# Reviewing a nanobody interface with an Idiomarina RanBP2-type protein

This site on the RanBP2-type domain-containing protein from Idiomarina asks a binder to cover exposed leucines and a tryptophan while accommodating the charges around them, an arginine and several acids. Burying nonpolar surface is generally favorable, but a charge stripped of water needs a partner in return.

Target sequence: MTLIYTRENKLLVENARNVLRMNGIETVMKNEFSSGAAGDLAPLDTWPELWLVDNTQLAKAQKLIEQIEVQANGDDWRCNQCQELNGSAFEVCWNCGAAAN

Starting nanobody: QVQLVESGGGLVQAGGSLRLSCGASGTDGSILIAGWYRQASGKQRELVASIDDYGRTKYADSVKGRFTISRDNAKNTVYLQMNSLKPEDTAVYYCKAALGAFGGADHYWGQGTQVTVSS

Predicted structure:
Amino acid sequence: MTLIYTRENKLLVENARNVLRMNGIETVMKNEFSSGAAGDLAPLDTWPELWLVDNTQLAKAQKLIEQIEVQANGDDWRCNQCQELNGSAFEVCWNCGAAAN
Amino acid sequence: QVQLVESGGGLVQAGGSLRLSCGASGTDGSILIAGWYRQASGKQRELVASIDDYGRTKYADSVKGRFTISRDNAKNTVYLQMNSLKPEDTAVYYCKAALGAFGGADHYWGQGTQVTVSS
Repeated sequence: MTLIYTRENKLLVENARNVLRMNGIETVMKNEFSSGAAGDLAPLDTWPELWLVDNTQLAKAQKLIEQIEVQANGDDWRCNQCQELNGSAFEVCWNCGAAAN
Repeated sequence: QVQLVESGGGLVQAGGSLRLSCGASGTDGSILIAGWYRQASGKQRELVASIDDYGRTKYADSVKGRFTISRDNAKNTVYLQMNSLKPEDTAVYYCKAALGAFGGADHYWGQGTQVTVSS
């Protein structure tokens, strides 16, 4: 099994699992009952995790997850070199390494 | 074998800045999530900043507005820009990351880098 998605917000992980399931991709959720937050930030190892059962589906699963993330964010920037969408905290494109605008 | 290596720590005057780096090596997998923890002498290790694989960030209230977490996926590296440093920021800073696409991926810790802020 391969770790493919993890977020602090369980609802995001459940939504990703549902999208994958609707596309014939089986996953296992770990830390589904964890609530380890002390203060405002939950330790990373307490976040709900989504694990891909069939590793041959990895590329398809990653593409579906990417489509969910693209639709959810307004502060993102698009790379002029490869057209990939990047979150606001990326200093350079995650895909090709080109600098932000 | 996967390793996380921190750098950029040191001694700095209050009000100064430091930039920490955390590089992942020994893997073809990308960082899915990462965070910077700190541990002051005699205190519990605390998460101060986190970043996901889409680049969304969160910060502890004690560092919000002063610290910025970022990443460079081409170098498989996570950064912490620390501005307006205070003596209470003095701690060992640890990088932690979960790597995906590696098969059986785990969370990994760095060895830590000391940050000392003098008044």

Nothing here is measured: structures and binding effects alike are computational predictions. Numbering is sequential along each chain, not an antibody scheme, and residues belong to the binder unless labelled as the target's.

Initially, CDR1 residue Ile33 rests against target Thr6, Leu44 and Trp47. In CDR2, Asp52 and Asp53 pair with target Arg7, and Lys58 with target Glu8. Each round modifies the best design so far, called the parent sequence.

## CDR2 and the charges around target Arg7

Round 1 puts tyrosine in place of Asp52 and aspartate in place of Tyr59, for a predicted loss. In the parent, Asp52 forms a salt bridge with target Arg7, while Tyr59 only grazes target Leu41. The variant cannot be placed reliably, so losing the charge pair is a plausible but unproven cause.

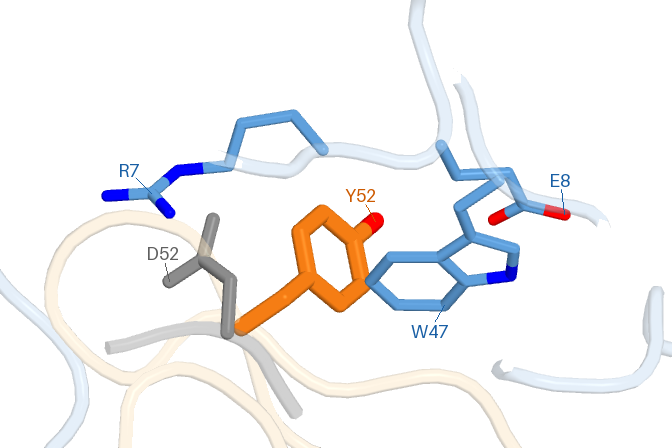
Tyrosine in place of Asp52 near target Arg7, Glu8 and Trp47, with the old side chain gray, the new one orange and target residues blue. Dashes in these pictures mark polar contacts in a single prediction; some don't hold up in repeat predictions, and the text doesn't count them.

Round 2 brings tryptophan in place of both Leu32 and Asp53, tyrosine in place of Gly55 and asparagine in place of His107, and scores below the parent sequence. Leu32 had lain against target Leu3 and Ile4, Asp53 had paired with target Arg7, and CDR3's His107 had hydrogen-bonded to target Glu49. No dependable pose emerges; added bulk and lost polar partners could both contribute.

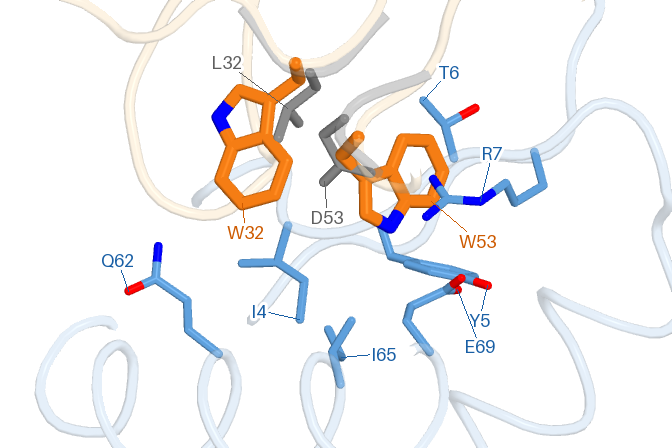
Tryptophans in place of Leu32 and Asp53, overlaid on the parent pose near target Ile4, Tyr5 and Arg7.

With glutamate in place of Asp53 and lysine in place of Arg56, round 3 is predicted to bind more weakly. Both charges survive, yet the binding geometry becomes uncertain. The parent's links from Asp53 to target Arg7, and from Arg56 to target Glu69 and Asn73, may depend on side-chain reach and shape.

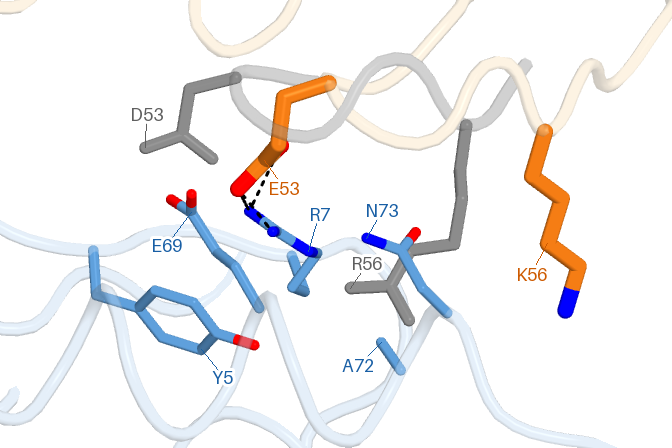
Glutamate in place of Asp53 and lysine in place of Arg56, near target Arg7, Glu69 and Asn73.

Round 4, with glutamate in place of Lys58 and glycine in place of Ala101, leaves predicted affinity about unchanged. The salt bridge to target Glu8 disappears and Glu58 merely brushes target Leu41, while position 101 in CDR3 stays marginal. That bridge seems dispensable here, unless the glycine compensates. The parent sequence is retained.

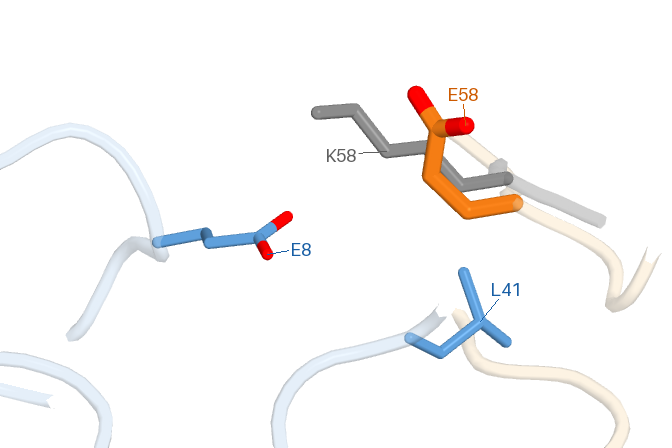
Glutamate in place of Lys58, beside target Glu8 and Leu41.

Lysine in place of Arg56 and tyrosine in place of His107 are together predicted to be harmful in round 5. Arg56 had paired with target Glu69, and His107 had contacted target Leu44, Asp45 and Glu49. The new contacts cannot be trusted. Lys56 now features in two losses, though never alone.

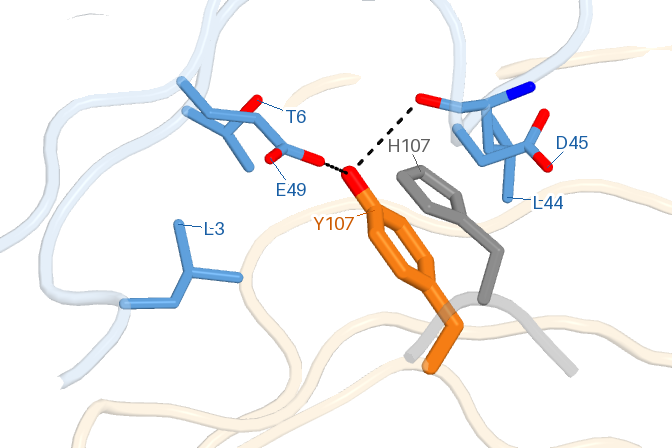
Tyrosine in place of His107, near target Leu44, Asp45 and Glu49.

Round 6 tries leucine in place of Ile51 and methionine in place of Asp53, and predicted affinity decreases. Ile51 hardly reaches target Ala89, whereas Asp53 offers target Arg7 a countercharge that methionine lacks. That makes position 53 the likelier cause, although there is no reliable complex to inspect.

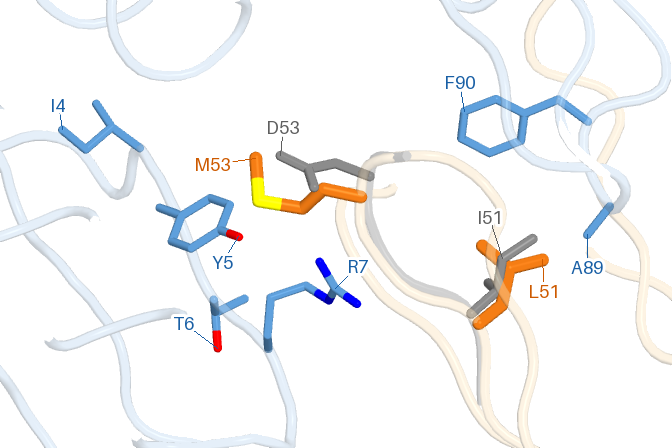
Methionine in place of Asp53 and leucine in place of Ile51, with target Arg7 and Ala89.

## CDR3 at target Leu3

Round 7 places leucine in place of Ala98 and aspartate in place of Gly103, giving a predicted gain. Alanine scarcely reached target Leu3, but leucine packs against it; Asp103 finds no lasting partner. Better nonpolar burial is the natural inference, even though Leu47 loses its contact with target Leu44 and His107 its hydrogen bond to target Glu49. Both edits are carried forward.

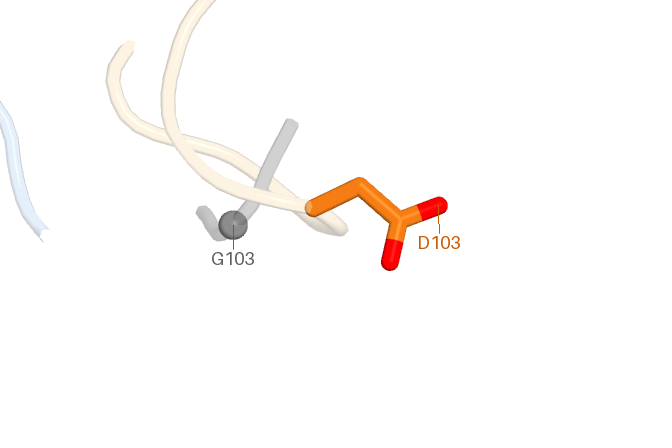
Aspartate in place of Gly103, with the old binder overlaid on the new pose and no target residue close enough to draw.

## From target Glu69 to the Leu41–Trp47 patch

Phenylalanine in place of Tyr54 and serine in place of Gly100 produce a large predicted loss in round 8. Tyr54 had leaned on target Glu69, while Gly100 had no persistent contact. The variant has no trustworthy pose, and the old contacts do not explain so steep a drop.

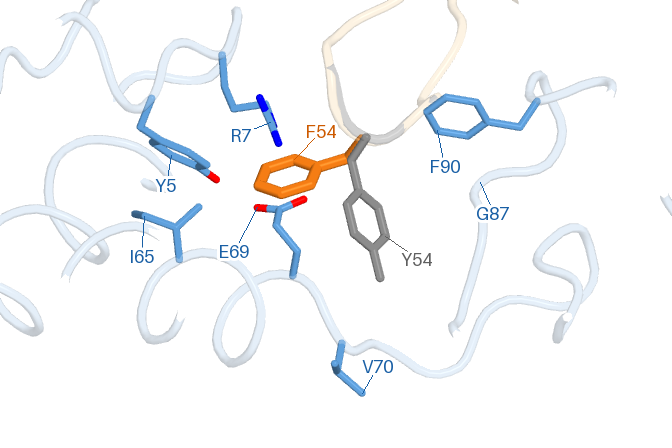
Phenylalanine in place of Tyr54, overlaid on the parent pose near target Ile65, Glu69 and Val70.

Round 9, with valine in place of Ile33 and proline in place of Phe102, scores below the parent sequence. The shorter valine keeps target Thr6 and Trp47 but loses target Leu44. Neither residue at 102 engages the target steadily, though proline could restrict CDR3, so either edit may be responsible.

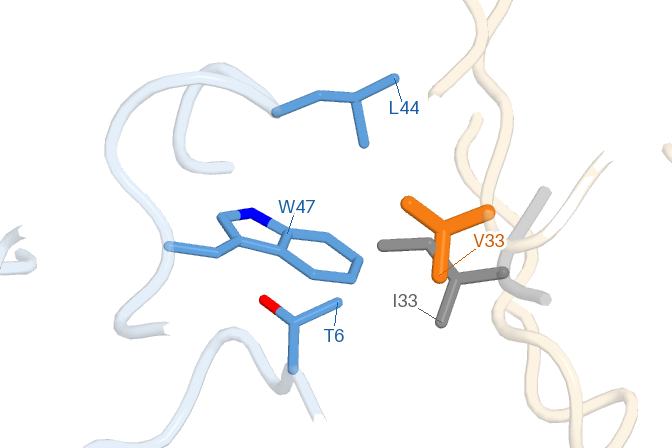
Valine in place of Ile33, with target Thr6, Leu44 and Trp47.

In round 10, phenylalanine in place of Tyr54 and serine in place of Lys58 lower predicted affinity. Phe54 contacts target Asn73 as well as Glu69. Serine, however, gives up lysine's salt bridge to target Glu8, its hydrogen bond to the target Asp40 backbone and its packing on target Leu41. These losses may matter, although round 4 cautions against blaming them alone.

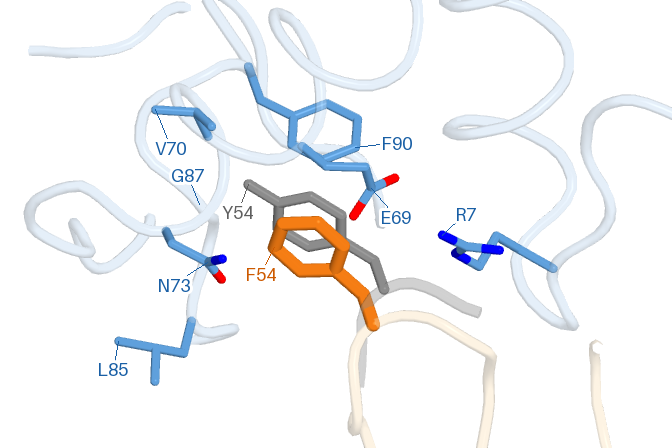
Phenylalanine in place of Tyr54, near target Glu69, Val70 and Asn73.

Round 11 combines phenylalanine in place of Tyr54 with arginine in place of Lys58 and is predicted to bind more tightly. Phe54 again meets target Glu69 and Asn73, while arginine preserves lysine's contacts. Only position 58 differs from round 10, so arginine is favored over serine, perhaps for its reach and broad hydrogen-bonding group. The gain over the parent cannot be split between the edits, and both are kept.

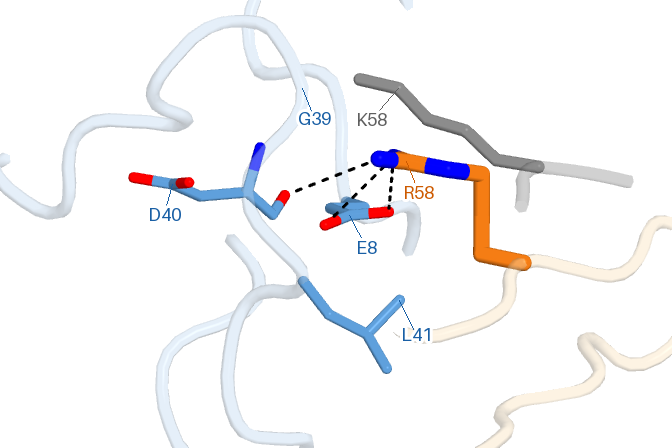
Arginine in place of Lys58, beside target Glu8, Asp40 and Leu41.

Round 12 introduces glutamate in place of Phe54, histidine in place of Arg58, alanine in place of Tyr59 and valine in place of Ala105, and scores far below the parent sequence. No credible pose results. Glu54 would put an acid beside target Glu69, and histidine is a short, mostly neutral substitute opposite target Glu8. Valine might also disturb alanine's fit against target Leu3.

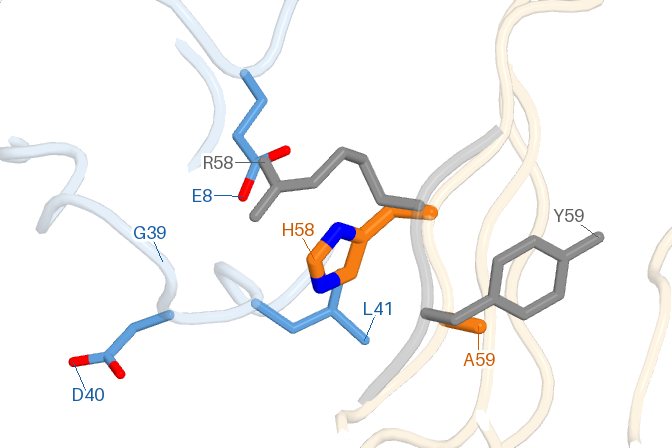
Histidine in place of Arg58 and alanine in place of Tyr59, overlaid on the parent pose near target Glu8 and Leu41.

With tyrosine in place of Phe54 and glutamate in place of His107, predicted affinity decreases sharply in round 13. His107 had rested on target Leu44 and Asp45, close to target Glu49. The variant's placement is uncertain, but since earlier parents accommodate Tyr54, repulsion between acids is the stronger suspect.

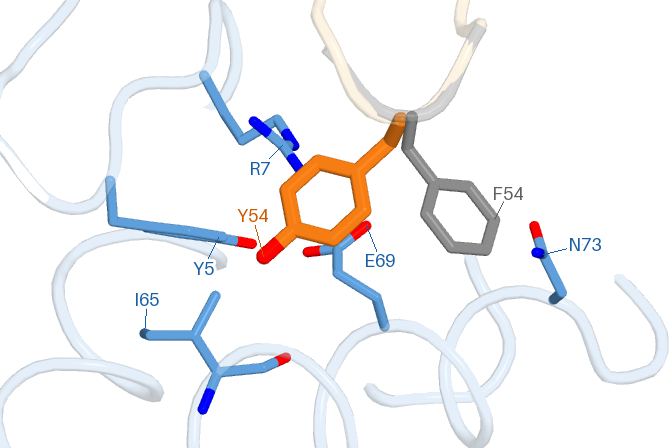
Tyrosine in place of Phe54, overlaid on the parent pose near target Glu69 and Asn73.

## The target's first strand and neighboring surfaces

Round 14 has valine in place of Ile33, glutamate in place of Asp52, serine in place of Gly100 and glycine in place of Asp106, a set predicted to be helpful. Ser100 adds a hydrogen bond to the backbone of target Leu3. Glu52 retains the contacts with target Arg7 and Trp47, Val33 this time reaches target Leu44, and Gly106 skims target Trp51.

Elsewhere, Leu32 gains packing on target Ile4 and Leu47 on target Leu44, while Lys96 loses its salt bridge to target Asp45. The interface appears to resettle, and no single edit can take the credit. All four enter the parent sequence.

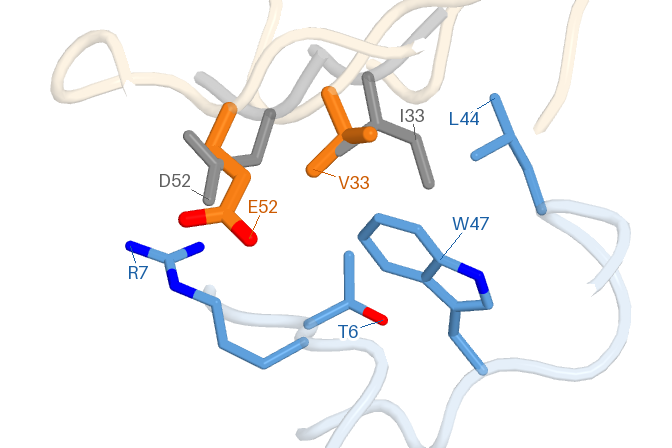
Valine in place of Ile33 and glutamate in place of Asp52, with target Thr6, Arg7, Leu44 and Trp47.

Leucine in place of Phe54 and proline in place of Leu98 give round 15 a large predicted loss. Pro98 still touches target Leu3, but both it and Lys96 lose target Leu44, and Leu54 trades target Glu66 for Asn73. Poorer coverage of that leucine or a distorted CDR3 backbone could outweigh the restored bridge from Lys96 to target Asp45.

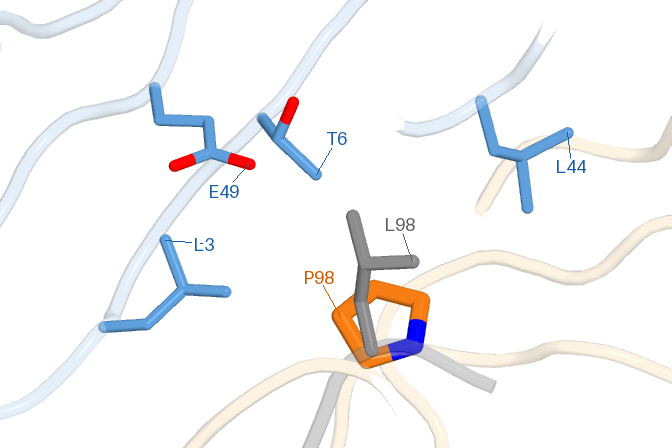
Proline in place of Leu98, near target Leu3 and Leu44.

Round 16 uses tryptophan in place of Glu52 and glycine in place of Arg58, and is predicted to bind more weakly. Tryptophan still lies against target Arg7 and Trp47 but cannot form the salt bridge. Glycine abandons target Glu8 and most of the contact with target Leu41. Aromatic packing apparently does not make up for the combined losses.

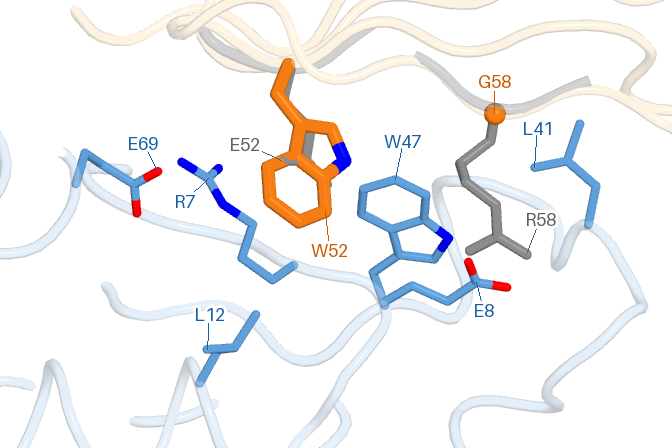
Tryptophan in place of Glu52 and glycine in place of Arg58, with target Arg7, Glu8, Leu41 and Trp47.

In round 17, aspartate in place of Gly35 and tyrosine in place of Leu98 are predicted to be very harmful. Gly35 in CDR1 sits just within reach of target Leu44, and Leu98 spans target Leu3 and Leu44. A buried charge and an oversized ring are both plausible problems, but the variant yields no reliable structure to confirm either.

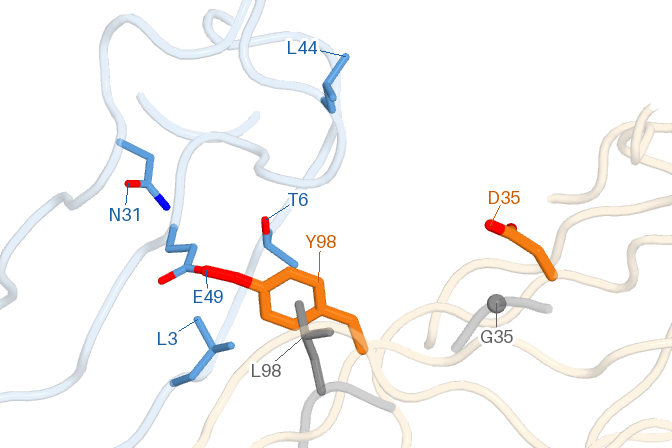
Tyrosine in place of Leu98 and aspartate in place of Gly35, near target Leu3, Leu44 and Glu49.

Round 18, with histidine in place of Ser100 and tyrosine in place of His107, scores far below the parent sequence. His100 keeps the backbone hydrogen bond to target Leu3 and adds packing on target Thr2 and Leu58, while Tyr107 gains packing and a backbone hydrogen bond at target Leu44. However, Val33 and Leu98 lose that same leucine, and Leu32 loses target Ile4. The larger rings may win their contacts by displacing the central nonpolar packing.

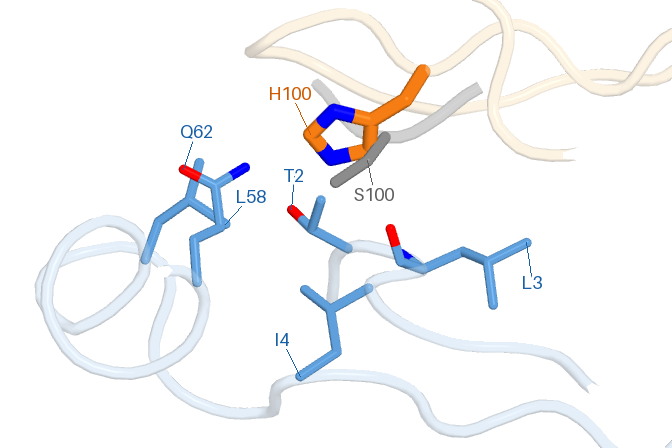
Histidine in place of Ser100, near target Thr2, Leu3 and Leu58.

## The assembled interface

The best design comes from round 14 and also carries the edits of rounds 7 and 11. It scores far above the start, with moderate confidence in its predicted interface.

Final sequence: QVQLVESGGGLVQAGGSLRLSCGASGTDGSILVAGWYRQASGKQRELVASIEDFGRTRYADSVKGRFTISRDNAKNTVYLQMNSLKPEDTAVYYCKALLSAFDGAGHYWGQGTQVTVSS

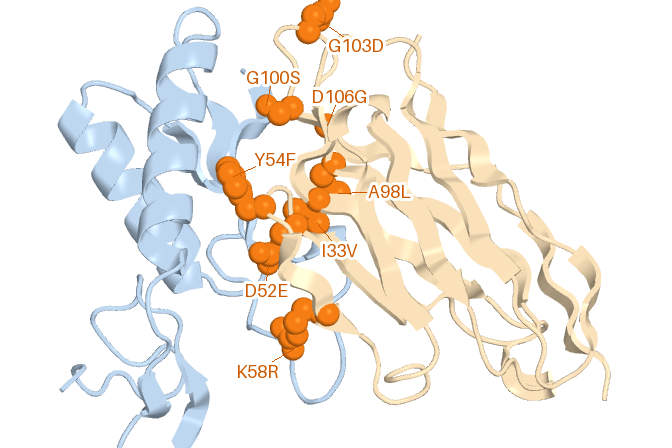
The whole final complex, with the target pale blue, the binder pale orange and side chains that differ from the start as orange spheres.

The predictions favor an aliphatic center, with Leu32, Val33, Leu47 and Leu98 collectively covering target Leu3, Ile4, Leu41, Leu44 and Trp47. Around it, they favor acids at 52 and 53 facing target Arg7, an aromatic ring at 54 against target Glu69, and arginine at 58 reaching target Glu8 and Leu41, although that salt bridge is not always needed. Serine at 100 can hydrogen-bond to the target's first strand, and histidine at 107 suits target Asp45 and Glu49.

They disfavor variants that remove the acids facing target Arg7, put acids at 35, 54 or 107, replace Leu98 with proline or tyrosine, or enlarge 100 and 107 together. These preferences come from combined edits and depend on context: Val33, Phe54 and Ser100 each appear in a predicted loss as well as in the best design.